Nanobody designs against a winged helix-turn-helix regulator

The target was a winged helix-turn-helix transcriptional regulator from Actinomycetota, possibly one domain of the full protein: MATRTRTTPADRARQIAPVLKALSDENRLMILLAVADQESTVTELVATTGLGQTLVSHHLKSLRENGLVIATPVGRSNVYALCCDAVAEPIALLSTLAGTTNCPTD

The starting binder was a nanobody (VHH) of 125 residues: QVQLQESGGGLVQPGGSLRLSCAASGFTLSYYSMSWVRQAPGEGREWVSYINFLSGRTYYADSVKGRFTIARDNVKNTLYLLMDSLKSDDTAVYYCARERSSLRRNLQGGNFSVWGQGTQVTVSS

This is the structural model for those sequences.
Amino acid sequence: MATRTRTTPADRARQIAPVLKALSDENRLMILLAVADQESTVTELVATTGLGQTLVSHHLKSLRENGLVIATPVGRSNVYALCCDAVAEPIALLSTLAGTTNCPTD
Amino acid sequence: QVQLQESGGGLVQPGGSLRLSCAASGFTLSYYSMSWVRQAPGEGREWVSYINFLSGRTYYADSVKGRFTIARDNVKNTLYLLMDSLKSDDTAVYYCARERSSLRRNLQGGNFSVWGQGTQVTVSS
């Protein structure tokens, strides 16, 4: 029954920072957004993103290692999909930050 | 304490309509793809409908296409299933479920991270 009874800023940062780093690459984010909308094979992602197959596979490996995508075998191919649980906490954090202040302009 | 609570089930005659509600607490509904799943007596669970969290794209099982509509209200943090033209074959316990992923095919089961308690729908003449 024991669960964490509080979450410190350090604990939250340790849990979320790797996900944010994984999302910070433009090509990797484009791939993630594509699979978030529709499950996709590597071949489909190559067509959707315009990136080469090796680069798509490289980014999918990174996303999978960070828990952001899952791969499911279908026939001879893997179908990739977003892991919604992995994105929800970063979204919640960013949403709280976005609603709290106005930034000055230059 | 993440929870889903269904309501709106009941007894209805063939051709009738019902609206099921699924209130989410402890999490923001719109951050997750969501599904309705049903289980008829003595049978396994059957996926009914899905809505994608990002695009809002909806999908339906062939058995309910054109009759059921999945919708969500992000302000009320509530998922809905609008059921029209109900048939006796629609009799089941209906569950809302939070998806683990954007994968629509439920090939292995366990693709859901949170389940509701269910609401009974009975279509009887």

The site on the target comprised a helix end and the loop after it (Val35 to Glu39), strand residues Ile70, Thr72, Val79, Ala81 and Leu82, the connecting Cys83, and a helix bearing Cys84, Asp85, Ala88 and Ile91. All structures and outcomes here were computed, and no binding was measured. Nanobody residues are numbered sequentially, not by an antibody scheme. Each design was made from the best one so far, called the parent. The first parent was the starting nanobody, which the model could not place on the target with confidence.

R100I, S101W and L103W, all in CDR3, together reduced predicted binding. They removed a positive charge and added much hydrophobic bulk, but neither parent nor variant had a reliable pose, so no contacts explained the result.

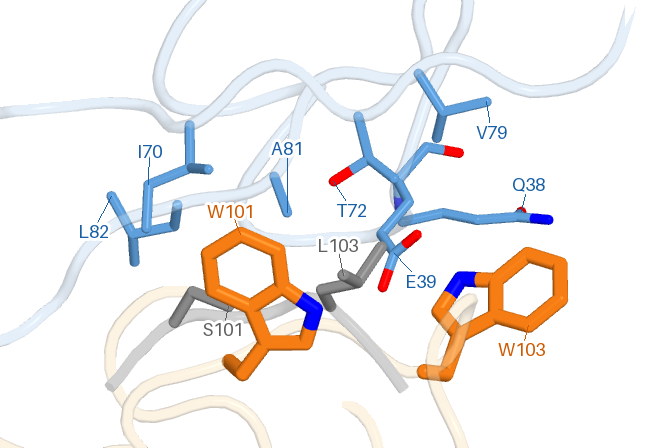
L103W and S101W are shown near target Glu39, Ile70 and Ala81, with old side chains gray, new ones orange and target residues blue. The close-ups each come from a single predicted structure, whose polar contacts are dashed; the text follows the consensus of the predictions, so the two can differ.

A design with Y32E in CDR1, F53H in CDR2 and S102T in CDR3 underperformed the parent in silico. Two aromatic side chains became more polar and the serine gained a methyl group, while the nanobody's placement stayed uncertain.

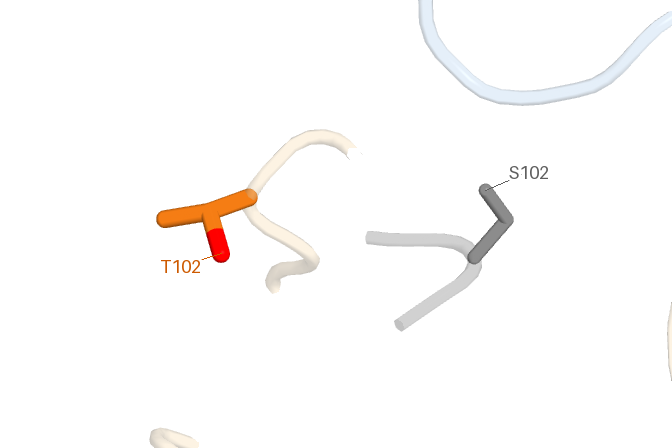
S102T is shown with the old binder laid onto the new pose and no target residue close enough to draw.

With S33T, S102I and R104K, computed binding went down. The first and third swaps were conservative, whereas isoleucine removed the side-chain hydroxyl at position 102. No dependable interface emerged to show which mattered.

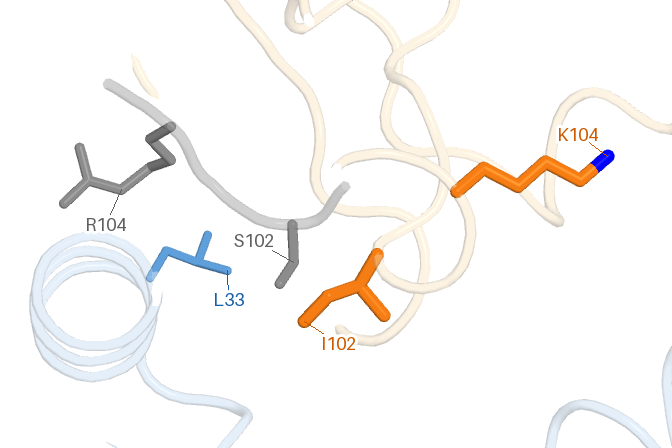
S102I and R104K are shown with target Leu33, the old binder laid onto the new pose.

Y32N, R105N and L107Q made the nanobody less likely to bind, by the model. An aromatic ring in CDR1, and a charge and a hydrophobic side chain in CDR3, all became neutral amides. The pose remained unresolved.

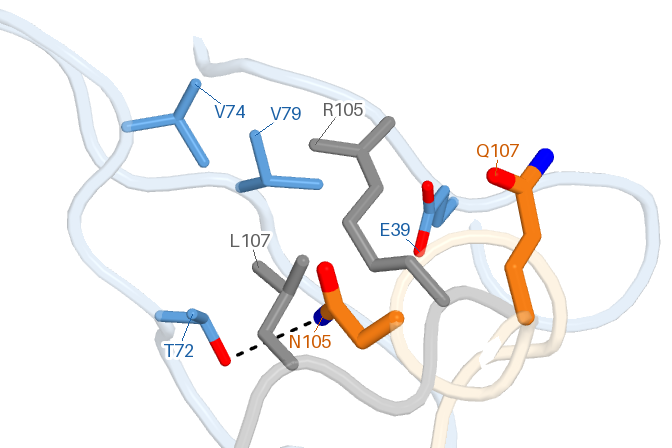
R105N and L107Q are shown with target Glu39, Thr72, Val74 and Val79.

Predicted affinity decreased with F53Y, S101G and S102E. These added a hydroxyl to the CDR2 ring and gave CDR3 more backbone freedom and a negative charge, without producing contacts that could be trusted.

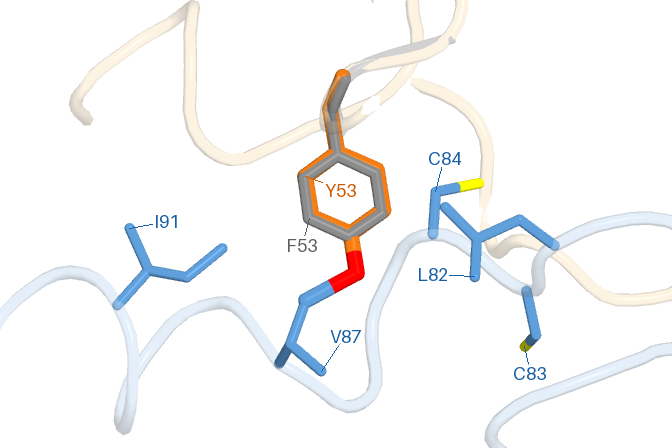
F53Y is shown with target Leu82, Cys83, Cys84, Val87 and Ile91, the old binder laid onto the new pose.

The pair R98N and S113D reduced predicted binding. Both swaps made the base of CDR3 more negative, which might suit a site with several acidic residues poorly, although there was no settled pose to support that inference.

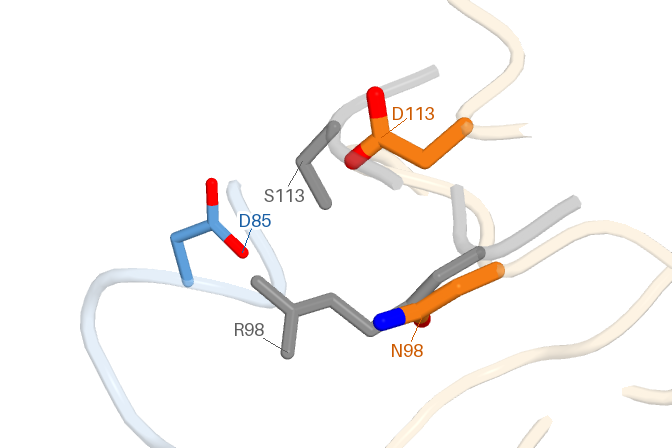
R98N and S113D are shown with target Asp85.

Combining R98Y, S101L and R104Q gave a design that underperformed in silico. CDR3 lost two positive charges and gained hydrophobic surface, and the model again found no convincing placement.

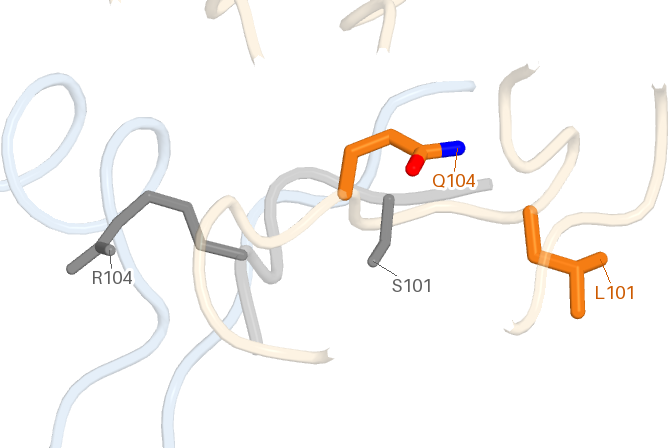
S101L and R104Q are shown with the old binder laid onto the new pose and no target residue within drawing range.

Computed binding went down with R57F and R98S. An arginine in CDR2 became aromatic and one in CDR3 became small and polar. The interface was still undefined, and the starting nanobody remained the parent.

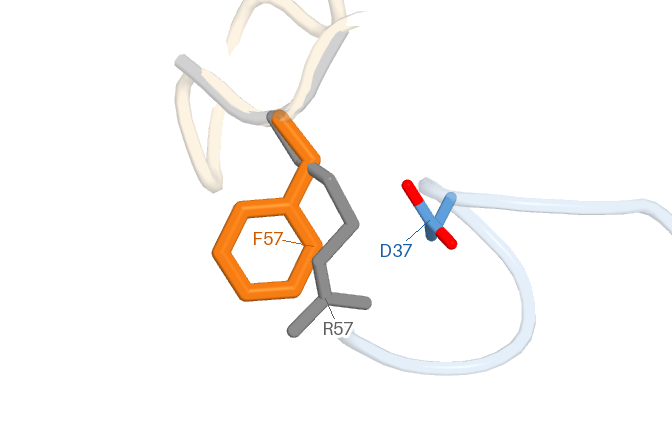
R57F is shown with target Asp37, the old binder laid onto the new pose.

F53L, E99A and S102N brought a large increase in predicted affinity, and this design became the parent. The nanobody now took up a defined position. In CDR3, the Asn102 side chain hydrogen-bonded to the backbone of target Val35, Ala36 and Leu82. The residue also rested against target Ala81 and Leu82, and its own backbone bonded to that of Leu82. In CDR2, Leu53 lay against target Leu82, while Ala99 in CDR3 only grazed target Cys84.

An asparagine amide can both donate and accept hydrogen bonds, which plausibly let it bridge the exposed backbone of the target's helix end and the neighbouring strand. Leucine offered a nonpolar partner for Leu82, and losing Glu99 may have removed an unwelcome charge near target Asp85. This design alone could not divide the credit among the three swaps.

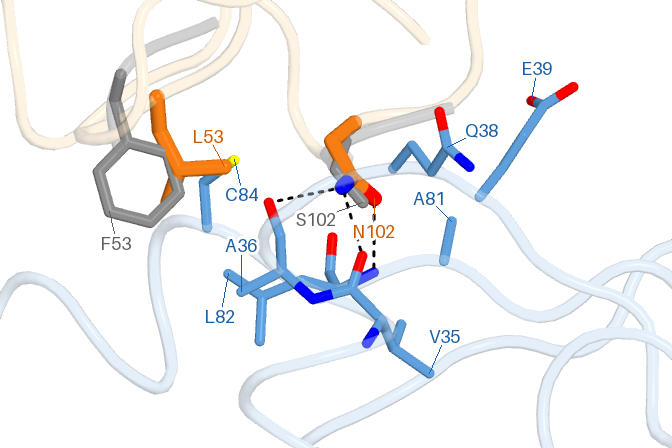
S102N and F53L are shown with target residues including Val35, Ala36, Ala81 and Leu82.

Y32W with N52R sharply reduced predicted binding. In the parent, Tyr32 of CDR1 lay against target Cys84, Asp85 and Ala88 and hydrogen-bonded to Asp85, while Asn52 of CDR2 bonded to the backbone of target Ala36 and Asp37. After the swaps, the model could no longer place the nanobody reliably. Both replacements were larger and offered different hydrogen-bonding groups, so either may have spoiled a close fit.

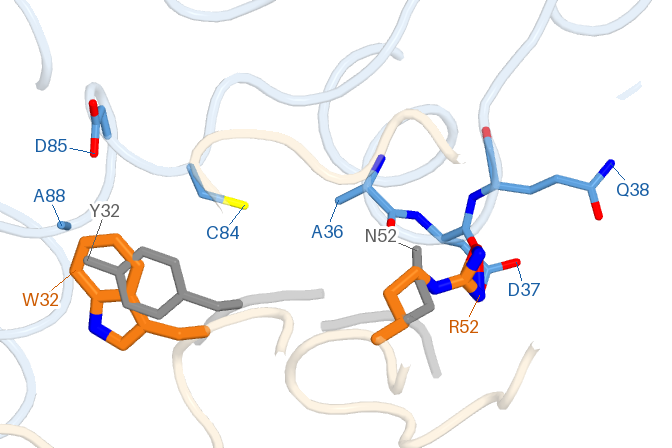
Y32W and N52R are shown with target Ala36, Asp37, Gln38, Cys84, Asp85 and Ala88.

L53F and N102S, which restored two starting residues, made the design far less likely to bind, by the model. Ser102 kept the hydrogen bonds to the backbone of target Val35 and Leu82. It touched Ala36 but no longer bonded to it, and it lost the packing against Ala81 and Leu82. Phe53 contacted target Ala36 as well as Leu82. Elsewhere, binder Tyr31 gained contacts with target Ala92 and Ser95, and binder Asn52 settled against target Asp37. However, binder Tyr32 lost its hydrogen bond to target Asp85, and binder Arg57 and Tyr59 both let go of target Gln38.

The shorter serine, the bulkier ring or both seemed to shift the nanobody into a poorer fit. This design differed from the start only by E99A and still had a defined pose, suggesting that Ala99 helped placement while Leu53, Asn102 or both added much beyond it.

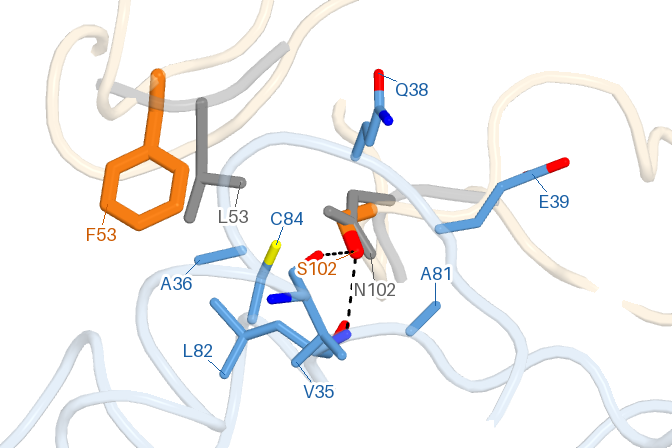
N102S and L53F are shown with target residues including Val35, Ala36, Gln38, Ala81 and Leu82.

The design carrying S101F and N106P outperformed the parent in silico, and both CDR3 swaps were carried forward. Ser101 had touched target Ile70, whereas Phe101 reached both Ile70 and Cys83. Binder Arg104 also gained packing against target Glu39. Position 106 made no lasting contact with the target as either asparagine or proline. The ring probably covered a nonpolar patch more fully, and proline may have stiffened the loop, but their contributions were not separated.

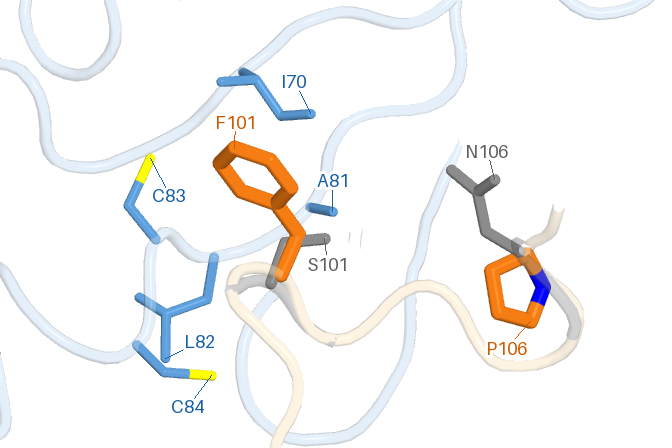
S101F and N106P are shown with target Ile70, Ala81, Leu82, Cys83 and Cys84.

Computed binding fell steeply with Y32N and Y59W. Asn32 kept none of the tyrosine's steady contacts with target Cys84, Asp85 and Ala88, and the neighbouring binder Tyr31 came away from Ala88. In CDR2, Trp59 lost the hydrogen bond that Tyr59 had made to target Gln38 and formed nothing lasting in its place. Asparagine was probably too small to cover the helix surface, and tryptophan lacked the hydroxyl. Either loss could have driven the result.

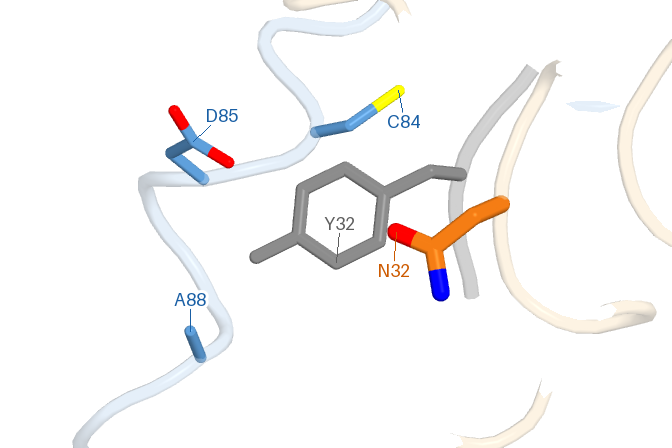
Y32N is shown with target Cys84, Asp85 and Ala88.

R100I and F101L caused a large decrease in predicted affinity. The local contacts did not explain it: Ile100 retained the backbone-to-backbone hydrogen bond with target Cys84, and Leu101 still met target Ile70 and Cys83. Farther away, binder Arg57 lost its packing against target Gln38, and the backbone of binder Arg104 lost its hydrogen bond to target Glu39. Binder Tyr31, Asn52 and Leu54 gained contacts with target Ala92, Asp37 and Ala36, respectively. The nanobody may have shifted at the expense of its hold on the target's loop.

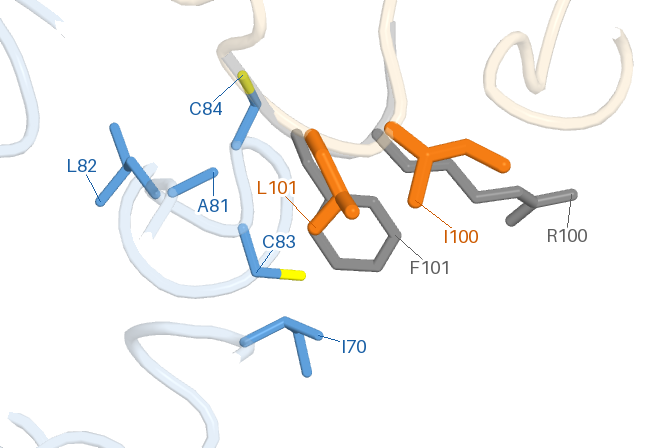
F101L and R100I are shown with target Ile70, Ala81, Leu82, Cys83 and Cys84.

With Y31L, A99V and N102L, predicted binding was greatly reduced. The parent's Tyr31 had leaned on target Ala88 and Ile91, its Ala99 had brushed target Cys84, and its Asn102 had linked the backbone of target Val35, Ala36 and Leu82. The variant had no trustworthy pose. Leucine is close to asparagine in size but its side chain cannot hydrogen-bond, making N102L a plausible cause, though the lost ring at 31 or added bulk at 99 could also have contributed.

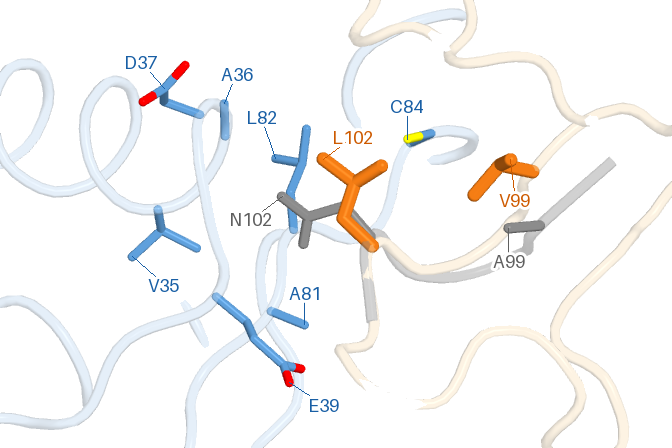
N102L and A99V are shown with target residues including Val35, Ala36, Leu82 and Cys84.

A design combining N52D, L53F and L103Q underperformed the parent by a wide margin in silico. Its placement became uncertain, whereas in the parent Asn52 had bonded to the backbone of target Ala36 and Asp37, Leu53 had met target Leu82, and Leu103 had rested on target Glu39 and Ala81. Aspartate may have been repelled by Asp37, phenylalanine may have crowded the site, and glutamine offered less nonpolar surface. The three effects could not be told apart.

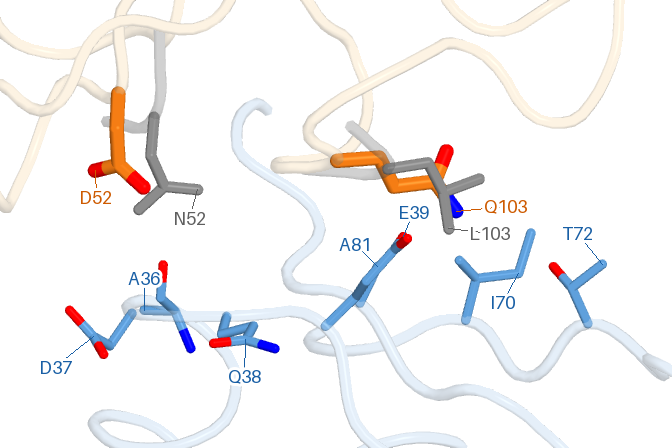
L103Q and N52D are shown with target residues including Ala36, Asp37, Glu39 and Ala81.

The best design overall carried F53L, E99A, S101F, S102N and N106P: QVQLQESGGGLVQPGGSLRLSCAASGFTLSYYSMSWVRQAPGEGREWVSYINLLSGRTYYADSVKGRFTIARDNVKNTLYLLMDSLKSDDTAVYYCARARFNLRRPLQGGNFSVWGQGTQVTVSS

Its predicted binding was far better than that of the starting nanobody, and the model was moderately confident in the interface.

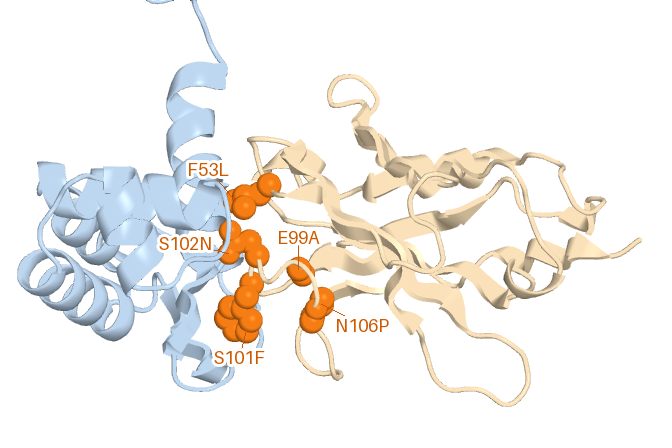
The whole final complex is shown with the target pale blue, the binder pale orange and the side chains that differ from the start as orange spheres.

For this target, the predictions favored a CDR3 that engaged exposed backbone. Binder Asn102 supplied a compact amide between target Val35, Ala36 and Leu82, while the main chain at binder positions 100 and 102 bonded to that of target Cys84 and Leu82. Nonpolar side chains surrounded these bonds: Leu53 on target Leu82, Phe101 on target Ile70 and Cys83, and Leu103 on target Ala81. A small, neutral residue appeared to suit position 99. In CDR1, Tyr31 and Tyr32 covered the target helix from Cys84 to Ile91, with Tyr32 also bonding to Asp85.

At the polar rim, the predictions favored hydrogen-bond donors and positive charge. Binder Arg57, Arg98 and Arg104 formed salt bridges with target Asp37, Asp85 and Glu39, respectively, and binder Asn52, Ser55 and Tyr59 bonded along target Ala36 to Gln38. The model disfavored designs that replaced Tyr32, Asn52 or Asn102, returned phenylalanine to position 53, or loosened the hold on target Gln38, even when new contacts appeared elsewhere. Because the swaps were made in groups, these preferences were firmer for the combinations than for any single residue.